The starting design was a nanobody of 120 residues, set against a bacterial ACT domain-containing protein. The structures and the binding effects described here were all computed; none was measured. Both chains are numbered sequentially from the first residue shown, so the nanobody numbers do not follow an antibody scheme.

Target: MGGETDLSILLKTLKPILNDGIYSFHSVGSLNSIKVPLGEIEMFFREREAITLIVSQQTATKYNLSCENSFSWITLSVHSSLSAVGLTAAFSTALAKVNISCNVVSGYYHDHIFVVYSDTEGAMSELNRFNV
Starting design: QVQLQESGGGLVQPGGSLRLSCAASGLISSLNVMSWYRQAPGKERELVATTYSTSPSTQYADSVKGRFTISRDNAKNTVSLQMNSLKPEDTAVYYCNLQEFGYGYTENYWGQGTQVTVSS

A model of the two together, with the target as the first chain:
């Protein structure tokens, strides 16, 4: 019952919102060993190899996580259903055409995209073209 | 509060050249993207060229690559489009677009357009 499923509506109402800050991806063995408070973790996901972690670079520095990458966090403000079809394909294809890597995190309410920091302007520009 | 003013349109013969200019006035964020779009009668508006405030990168529509050059003067917030080897299919109203970004903030601004006509 939650979220929009109509692709035409999703694309016309897709509004990219640039979040403040610079973010980085990390691989850690356990959340307890790194002592980062849960409230400062934007995302974690348990993989077979380790836990993938996304935090701001300020948090990474504070808790001594090495920062080998820099990303911008973009939220797609439309409330998309987890059952929606075609939305991810549409925006990731648009970014691919301008050689921007699209790192998607699917939230309950919104899709979120992490792009290399130097690609921020290009990504925002391409994502904004959907609702023009 | 941002205002865009295009200039430089006109009538030109096939193979000719025109230079379009767009001046942006008002307070503009440091993260912004300026583009040229065009719209021919009965057709959808299409992207022509894009330039970025913090990157030297440029993007072009396939139909204009090698013929058009976009350039930007950040000090004056002015973007130009040098159009060479013009063809009748380049006939359109050309619009300047500025997108600016900040935390939780995205704005689009459009100029009024300038007519380019390529005809014998």

In the modelled complex, the binder sat across the target's helical stretch from Glu121 to Asn128, the nearby strand at Pro16 to Leu18, and the loops beside them. The binder's CDR1 residues Leu31 and Val33 lay against target Glu121, and Val33 also touched target Ser125. In CDR2, binder Tyr52 covered target Glu121 and Gly122, Ser53 and Thr54 both hydrogen-bonded to Glu121, and Thr50 hydrogen-bonded to target Arg129. In CDR3, binder Gln99 hydrogen-bonded to target Ser125, Phe101 rested on Met124, Tyr103 met Asn19 and Asp20, and Gly104 paired backbone to backbone with Leu18. Framework residues Tyr37 and Leu47 contacted target Arg129, while Trp110 reached Val132. This was the first current lead.

The first candidate carried T54S in CDR2, and the substitution was predicted to be harmless, with binding about the same. Binder Thr54 had hydrogen-bonded to target Glu121 through both its backbone and its side chain, and had packed against it as well. Ser54 kept both hydrogen bonds and lost only the packing. Serine retains the hydroxyl and lacks just a methyl group, which probably explains the small effect. The current lead stayed as it was.

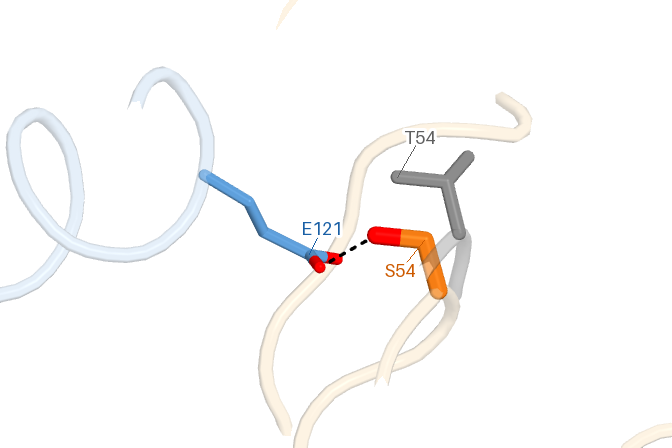
Close-up of T54S beside the target's Glu121, with the old side chain in gray, the new one in orange and the target residue in blue. Dashes in these pictures mark polar contacts in a single prediction; a bond that most other predictions lack is treated as absent in the text.

Next came S53K, also in CDR2, and it was predicted to be helpful. Binder Ser53 had bonded to target Glu121 through backbone and side chain; Lys53 kept only the backbone hydrogen bond. Elsewhere, the backbone of binder Asn32 gained a hydrogen bond to Glu121, and Gln59 came to rest on target Val98. A likely reason for the gain is that lysine's positive charge suits the neighborhood of an acidic glutamate. S53K was carried forward, and the design containing it became the current lead.

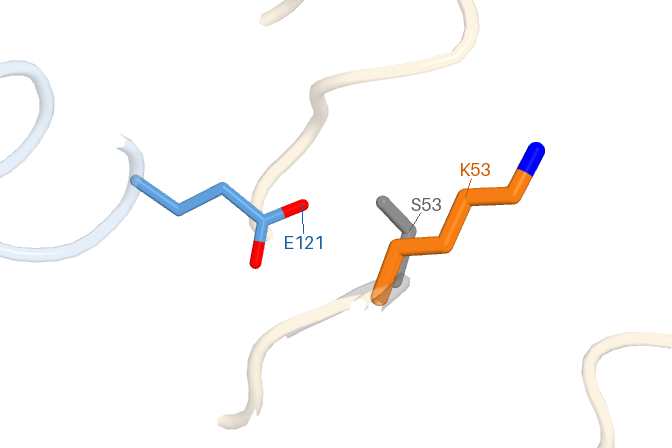
Close-up of S53K beside the target's Glu121.

The following candidate tested Q99R in CDR3, a substitution predicted to be strongly harmful. In the current lead, binder Gln99 hydrogen-bonded to target Ser125. With Arg99 the model no longer settled on a trustworthy arrangement of the two proteins, so no new contacts can be read. Arginine is longer and charged, and may have been a poor fit where a neutral side chain had sat. The current lead was kept.

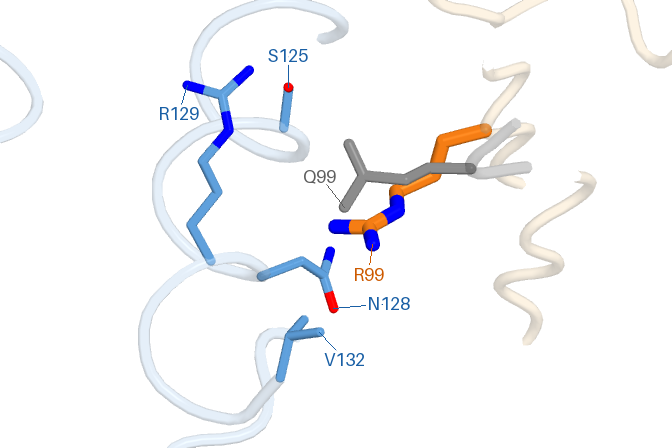
Close-up of Q99R with the target's Ser125, Asn128, Arg129 and Val132.

S30H+T50M+Y52L changed one CDR1 and two CDR2 residues, with a large predicted loss. Before the change, binder Ser30 only grazed target Glu121, Thr50 hydrogen-bonded to Arg129, and Tyr52 covered Glu121 and Gly122. Afterward the predicted complex was too uncertain to interpret. One plausible contributor is that methionine cannot replace threonine's side-chain hydrogen bond to Arg129, but the three substitutions cannot be separated. The current lead did not change.

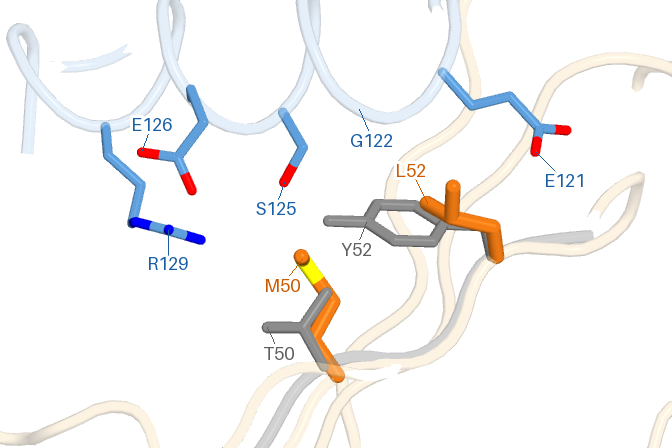
Close-up of Y52L and T50M with the target's Glu121, Gly122, Ser125, Glu126 and Arg129.

With S35G+T54A+S55E, the candidate was again predicted to be strongly harmful. Binder Ser35 had made slight contact with target Arg129, Thr54 had held Glu121 by backbone and side chain, and Ser55 had sat lightly near Ser118 and Glu121. No dependable placement emerged for the new side chains. Glu55 would bring a negative charge toward the target's own glutamate, a probable source of repulsion, though the trial did not isolate it. This candidate was set aside.

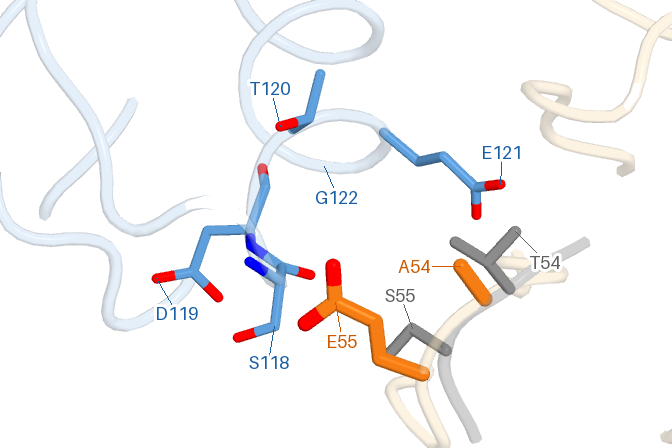
Close-up of S55E and T54A with the target's Ser118, Asp119, Thr120, Glu121 and Gly122.

N32D+T54A+F101Q spread its substitutions over all three CDRs and brought another large predicted loss. In the current lead, binder Asn32 used its backbone to hydrogen-bond with target Glu121, Thr54 bonded to the same residue, and Phe101 lay on Met124 and Ser125. The model could not place the altered binder with any certainty. Glutamine is polar and lacks phenylalanine's aromatic ring, so it probably suited Met124 less well, but blame cannot be divided among the three. The current lead remained in place.

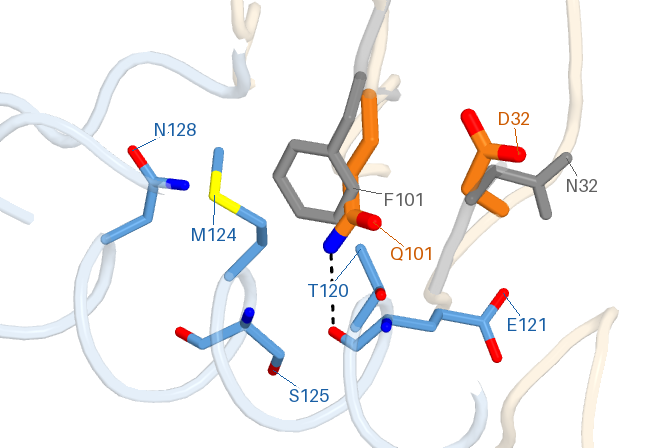
Close-up of F101Q and N32D with the target's Thr120, Glu121, Met124, Ser125 and Asn128.

Y52S then tested the CDR2 tyrosine by itself and was predicted to be harmful. Binder Tyr52 had covered target Glu121 and Gly122; Ser52 still touched Glu121 but lost Gly122. Binder Thr50 also lost its hydrogen bond to target Arg129. Because this was a single substitution, the predicted loss belongs to position 52, and the missing aromatic ring is the likeliest cause. The tyrosine was retained.

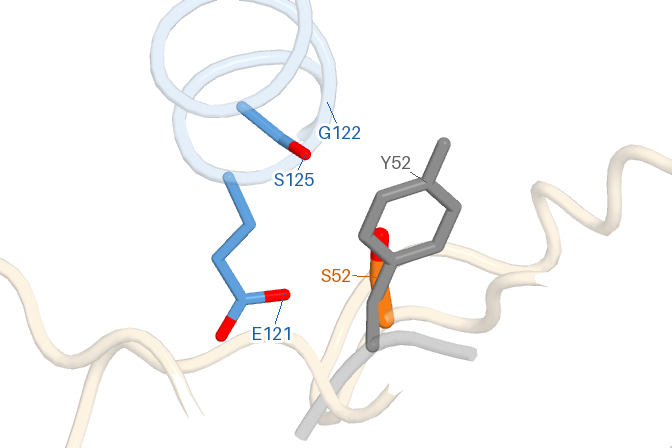
Close-up of Y52S with the target's Glu121, Gly122 and Ser125.

The candidate N32D+Y52D+Y103F was predicted to be strongly harmful. Binder Asn32 and Tyr52 had both contacted target Glu121, and Tyr103 had rested on Leu18, Asn19 and Asp20. No reliable view of the new interface was obtained. Two added aspartates near an acidic target residue would be expected to repel it, although the share due to Y103F is unknown. None of the three was carried forward.

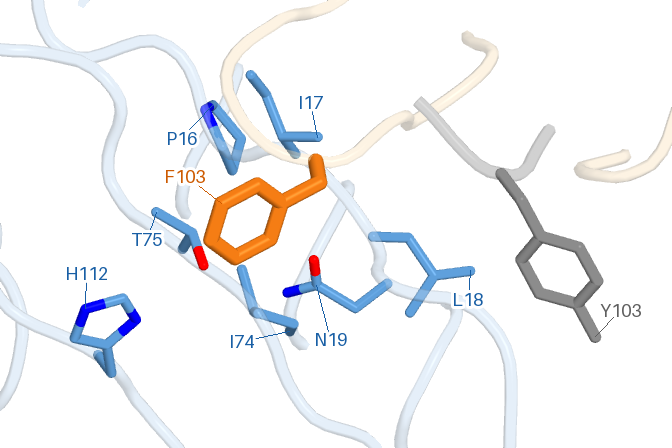
Close-up of Y103F, with the variant laid onto the earlier design's pose, near the target's Pro16, Ile17, Leu18, Asn19, Ile74, Thr75 and His112.

Y52L+Q99N+G104N followed, and it too carried a large predicted loss. The current lead had binder Tyr52 over target Glu121 and Gly122, Gln99 hydrogen-bonded to Ser125, and Gly104 paired through its backbone with the backbone of Leu18. The predicted binding arrangement became unreliable. Asparagine adds a side chain where glycine has none, which may have crowded the pairing with Leu18, but the trial did not test that alone. The current lead stood.

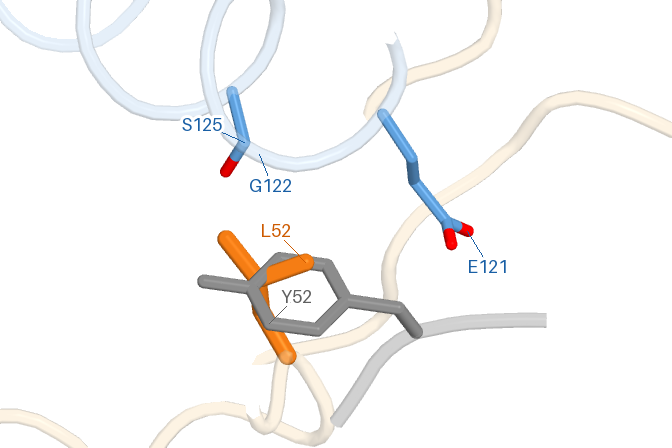
Close-up of Y52L with the target's Glu121, Gly122 and Ser125.

Y52S+K53Q+G104L was likewise predicted to be strongly harmful. It altered binder Tyr52, Lys53 with its backbone hydrogen bond to target Glu121, and Gly104 with its backbone link to Leu18. Again, the model offered no firm picture of the contacts. Y52S alone had shown a smaller predicted loss. Here K53Q also removed a positive charge near Glu121, a possible contributor that cannot be separated from G104L. The current lead went forward unaltered.

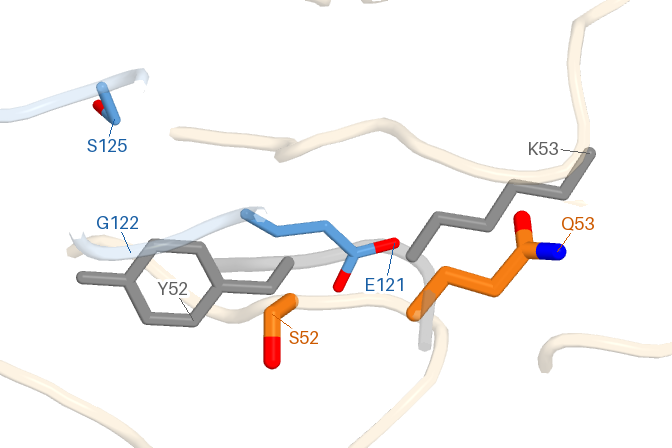
Close-up of Y52S and K53Q with the target's Glu121, Gly122 and Ser125.

In N32R+Y52K+F101I, two residues near target Glu121 became positively charged and a CDR3 aromatic became aliphatic; the predicted loss was large. Binder Asn32 and Tyr52 had contacted Glu121, and Phe101 had lain on Met124 and Ser125. The altered complex could not be modelled with confidence. Opposite charge near Glu121 evidently did not rescue this combination, perhaps because two aromatic rings were lost together. The candidate was not adopted.

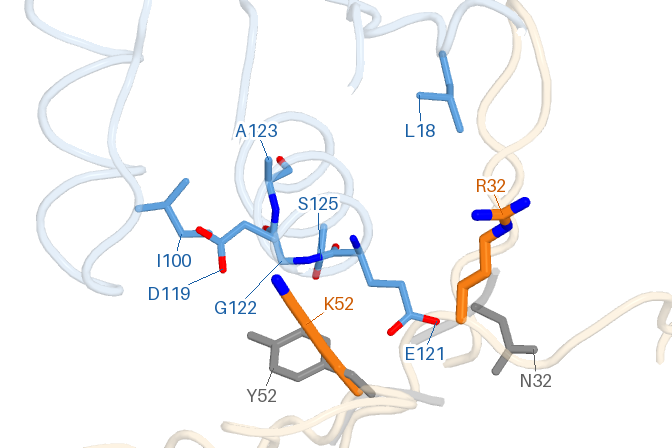
Close-up of Y52K and N32R, with the variant laid onto the earlier design's pose, near the target's Leu18, Ile100, Asp119, Glu121, Gly122, Ala123 and Ser125.

Y52L+S55L+F101W was predicted to be harmful, though its new contacts could be read. Binder Leu52 still covered target Glu121 and Gly122, the backbone of Leu55 hydrogen-bonded to Glu121, and Trp101 touched Leu18, Glu121 and Met124. Tyr37 reached Val132, Gln99 met Asn128, and the backbone of Thr106 bonded to Lys15. Against this, binder Leu31 and Val33 no longer packed on Glu121, and Asn32 lost its backbone hydrogen bond there. These mixed changes do not settle why the prediction worsened. The current lead was retained.

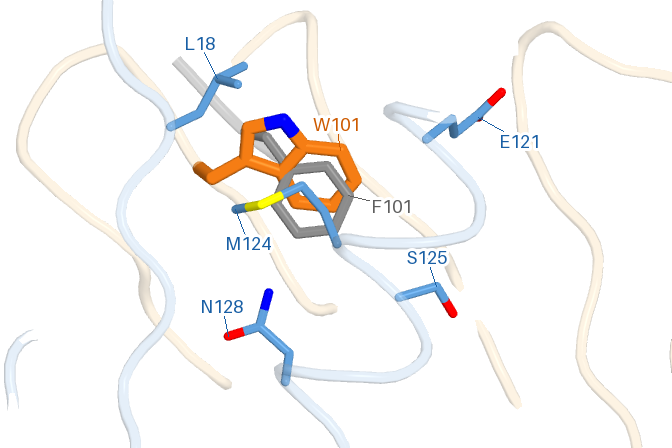
Close-up of F101W with the target's Leu18, Glu121, Met124, Ser125 and Asn128.

For T54Q+Q99S+F101V, the prediction was a large loss. Binder Thr54 had bonded to target Glu121, Gln99 to Ser125, and Phe101 had covered Met124 and Ser125. Nothing trustworthy could be said about where the replacements went. Valine is smaller than phenylalanine and has no ring, so it probably covered Met124 less well, but the effect remains shared among three substitutions. The design was left as before.

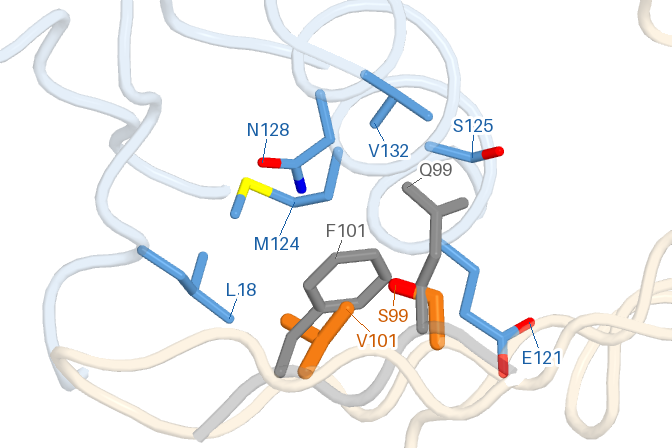
Close-up of F101V and Q99S with the target's Leu18, Glu121, Met124, Ser125, Asn128 and Val132.

S57R+Q99L+N108Q, one substitution in CDR2 and two in CDR3, was predicted to be strongly helpful. Binder Ser57 had made no lasting contact; the side chain of Arg57 hydrogen-bonded to the backbone of target Val98. Leu99 gave up the hydrogen bond to Ser125 and packed against Asn128. Asn108 had only brushed Val132, whereas the side chain of Gln108 hydrogen-bonded to the backbone of Asn128 and to Asn131. Binder Tyr37 also met Val132, Phe101 met Leu18, and the backbone of Ser55 bonded to Glu121, while Leu31, Asn32 and Val33 lost their contacts with Glu121. The longer side chains at 57 and 108 probably reached partners the shorter ones could not, but the gain belongs to the set. All three were carried forward in a new current lead.

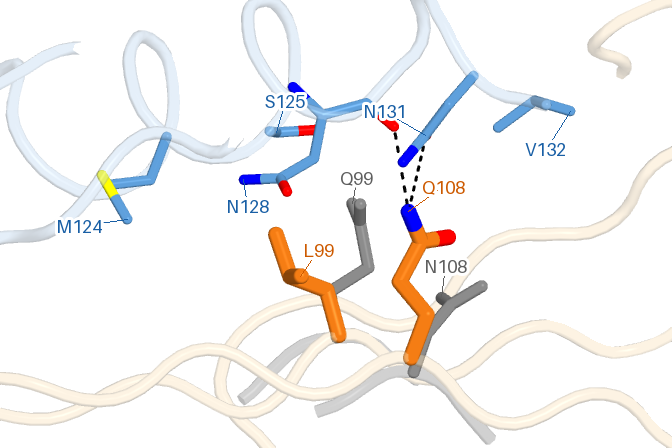
Close-up of Q99L and N108Q with the target's Met124, Ser125, Asn128, Asn131 and Val132.

Y52R returned to the CDR2 tyrosine and was predicted to be strongly harmful. Binder Arg52 still lay over target Glu121 and Gly122, and Val33 regained contact with Glu121, but the backbone of Ser55 lost its hydrogen bond to that residue. The contacts alone hardly account for so large a loss. Loss of the aromatic ring is a reasonable suspicion, since it also fits Y52S. Tyr52 was kept.

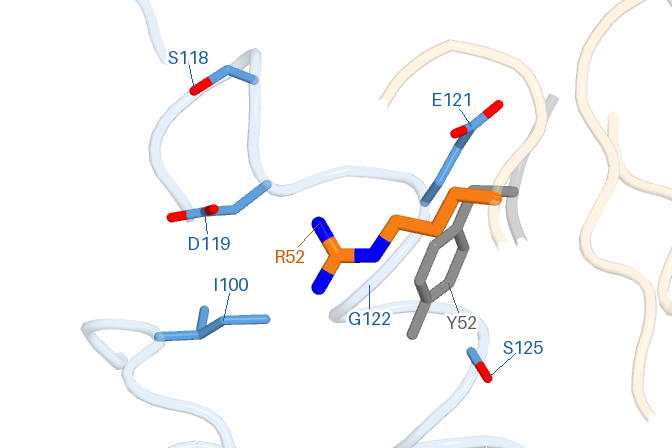
Close-up of Y52R with the target's Ile100, Ser118, Asp119, Glu121, Gly122 and Ser125.

L99A, a single substitution in CDR3, brought a large predicted loss. Binder Leu99 had packed against target Asn128, and Ala99 scarcely reached it. Phe101 moved off Leu18 and Glu121 and onto Asn128, Gln108 lost its hydrogen bond to the backbone of Asn128, and Leu31 regained Glu121. Alanine was probably too small to fill leucine's place. The current lead kept Leu99.

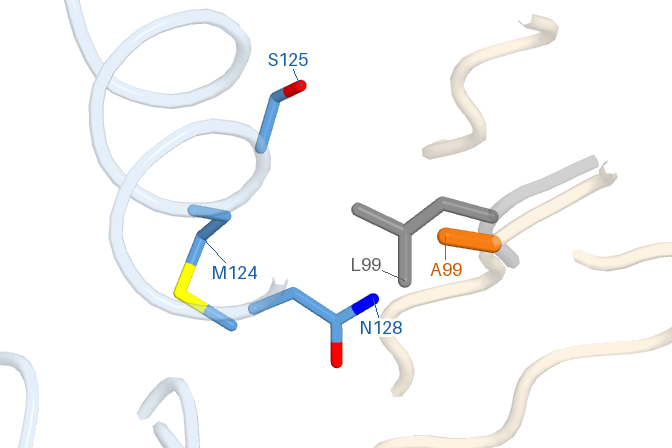
Close-up of L99A with the target's Met124, Ser125 and Asn128.

S55F, in CDR2, was predicted to be harmless, leaving binding about the same. Binder Ser55 had offered a backbone hydrogen bond to target Glu121; Phe55 kept it and also covered Ile100, Asp119 and Gly122. Tyr52 touched Ser125, the side chain of Arg57 bonded to the backbone of Asn99, and Gln59 met Val98, while Val33 lost Ser125. The contacts do not show why this larger surface brought no predicted gain. The substitution was not carried forward.

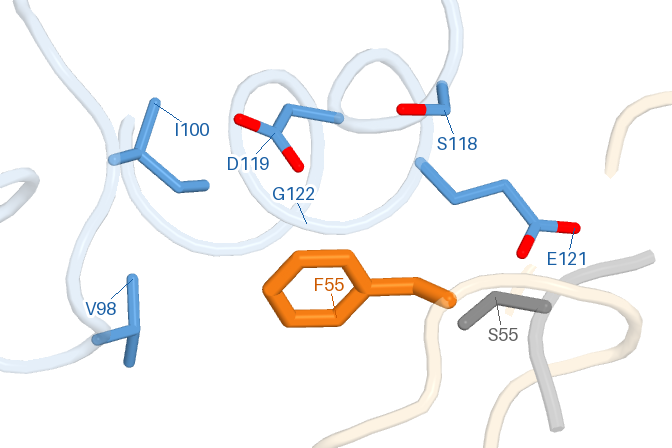
Close-up of S55F with the target's Val98, Ile100, Ser118, Asp119, Glu121 and Gly122.

The overall best was therefore the lead carrying S53K+S57R+Q99L+N108Q, predicted to bind far better than the starting design, with moderate confidence in its modelled interface.

Final design: QVQLQESGGGLVQPGGSLRLSCAASGLISSLNVMSWYRQAPGKERELVATTYKTSPRTQYADSVKGRFTISRDNAKNTVSLQMNSLKPEDTAVYYCNLLEFGYGYTEQYWGQGTQVTVSS

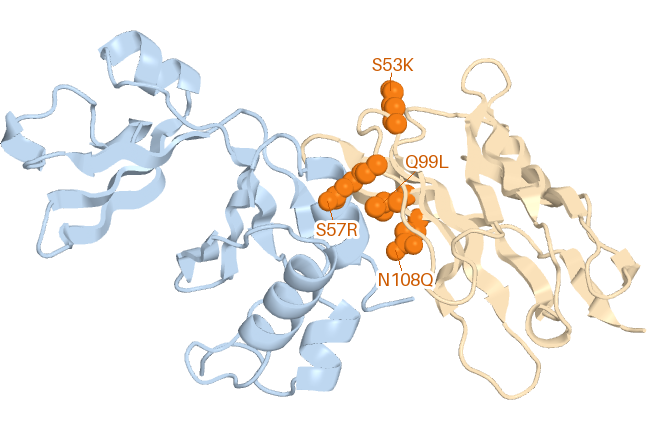
The whole final complex, with the target in pale blue, the binder in pale orange, and the side chains that differ from the start shown as orange spheres.

What, then, does this target want from a binder? Around target Glu121, the predictions favor an aromatic tyrosine at binder position 52: serine and arginine each failed to replace it alone, and leucine, aspartate and lysine appeared only in unfavorable combinations. They favor lysine over serine at 53, and at 54 a small hydroxyl side chain, either threonine or serine. Position 55 tolerated serine or phenylalanine. Added acids near Glu121 are best avoided, though they were tested only in combinations.

Along the helix toward target Asn128, the predictions favor leucine at binder position 99, where alanine was too small and arginine had already done poorly in the earlier lead. Arg57 and Gln108 appear useful for reaching target Val98, Asn128 and Asn131, but they arrived together with Leu99, so their separate worth is unknown. Phe101 is the safer choice beside Met124, since every replacement came in an unfavorable group. The same caution supports keeping Thr50 for Arg129 and Gly104 for the backbone pairing with Leu18. The broad lesson the predictions favor is to keep the aromatic and backbone anchors, place positive charge at 53, fill the space at 99 with a neutral side chain of leucine's size, and avoid changing several anchors at once.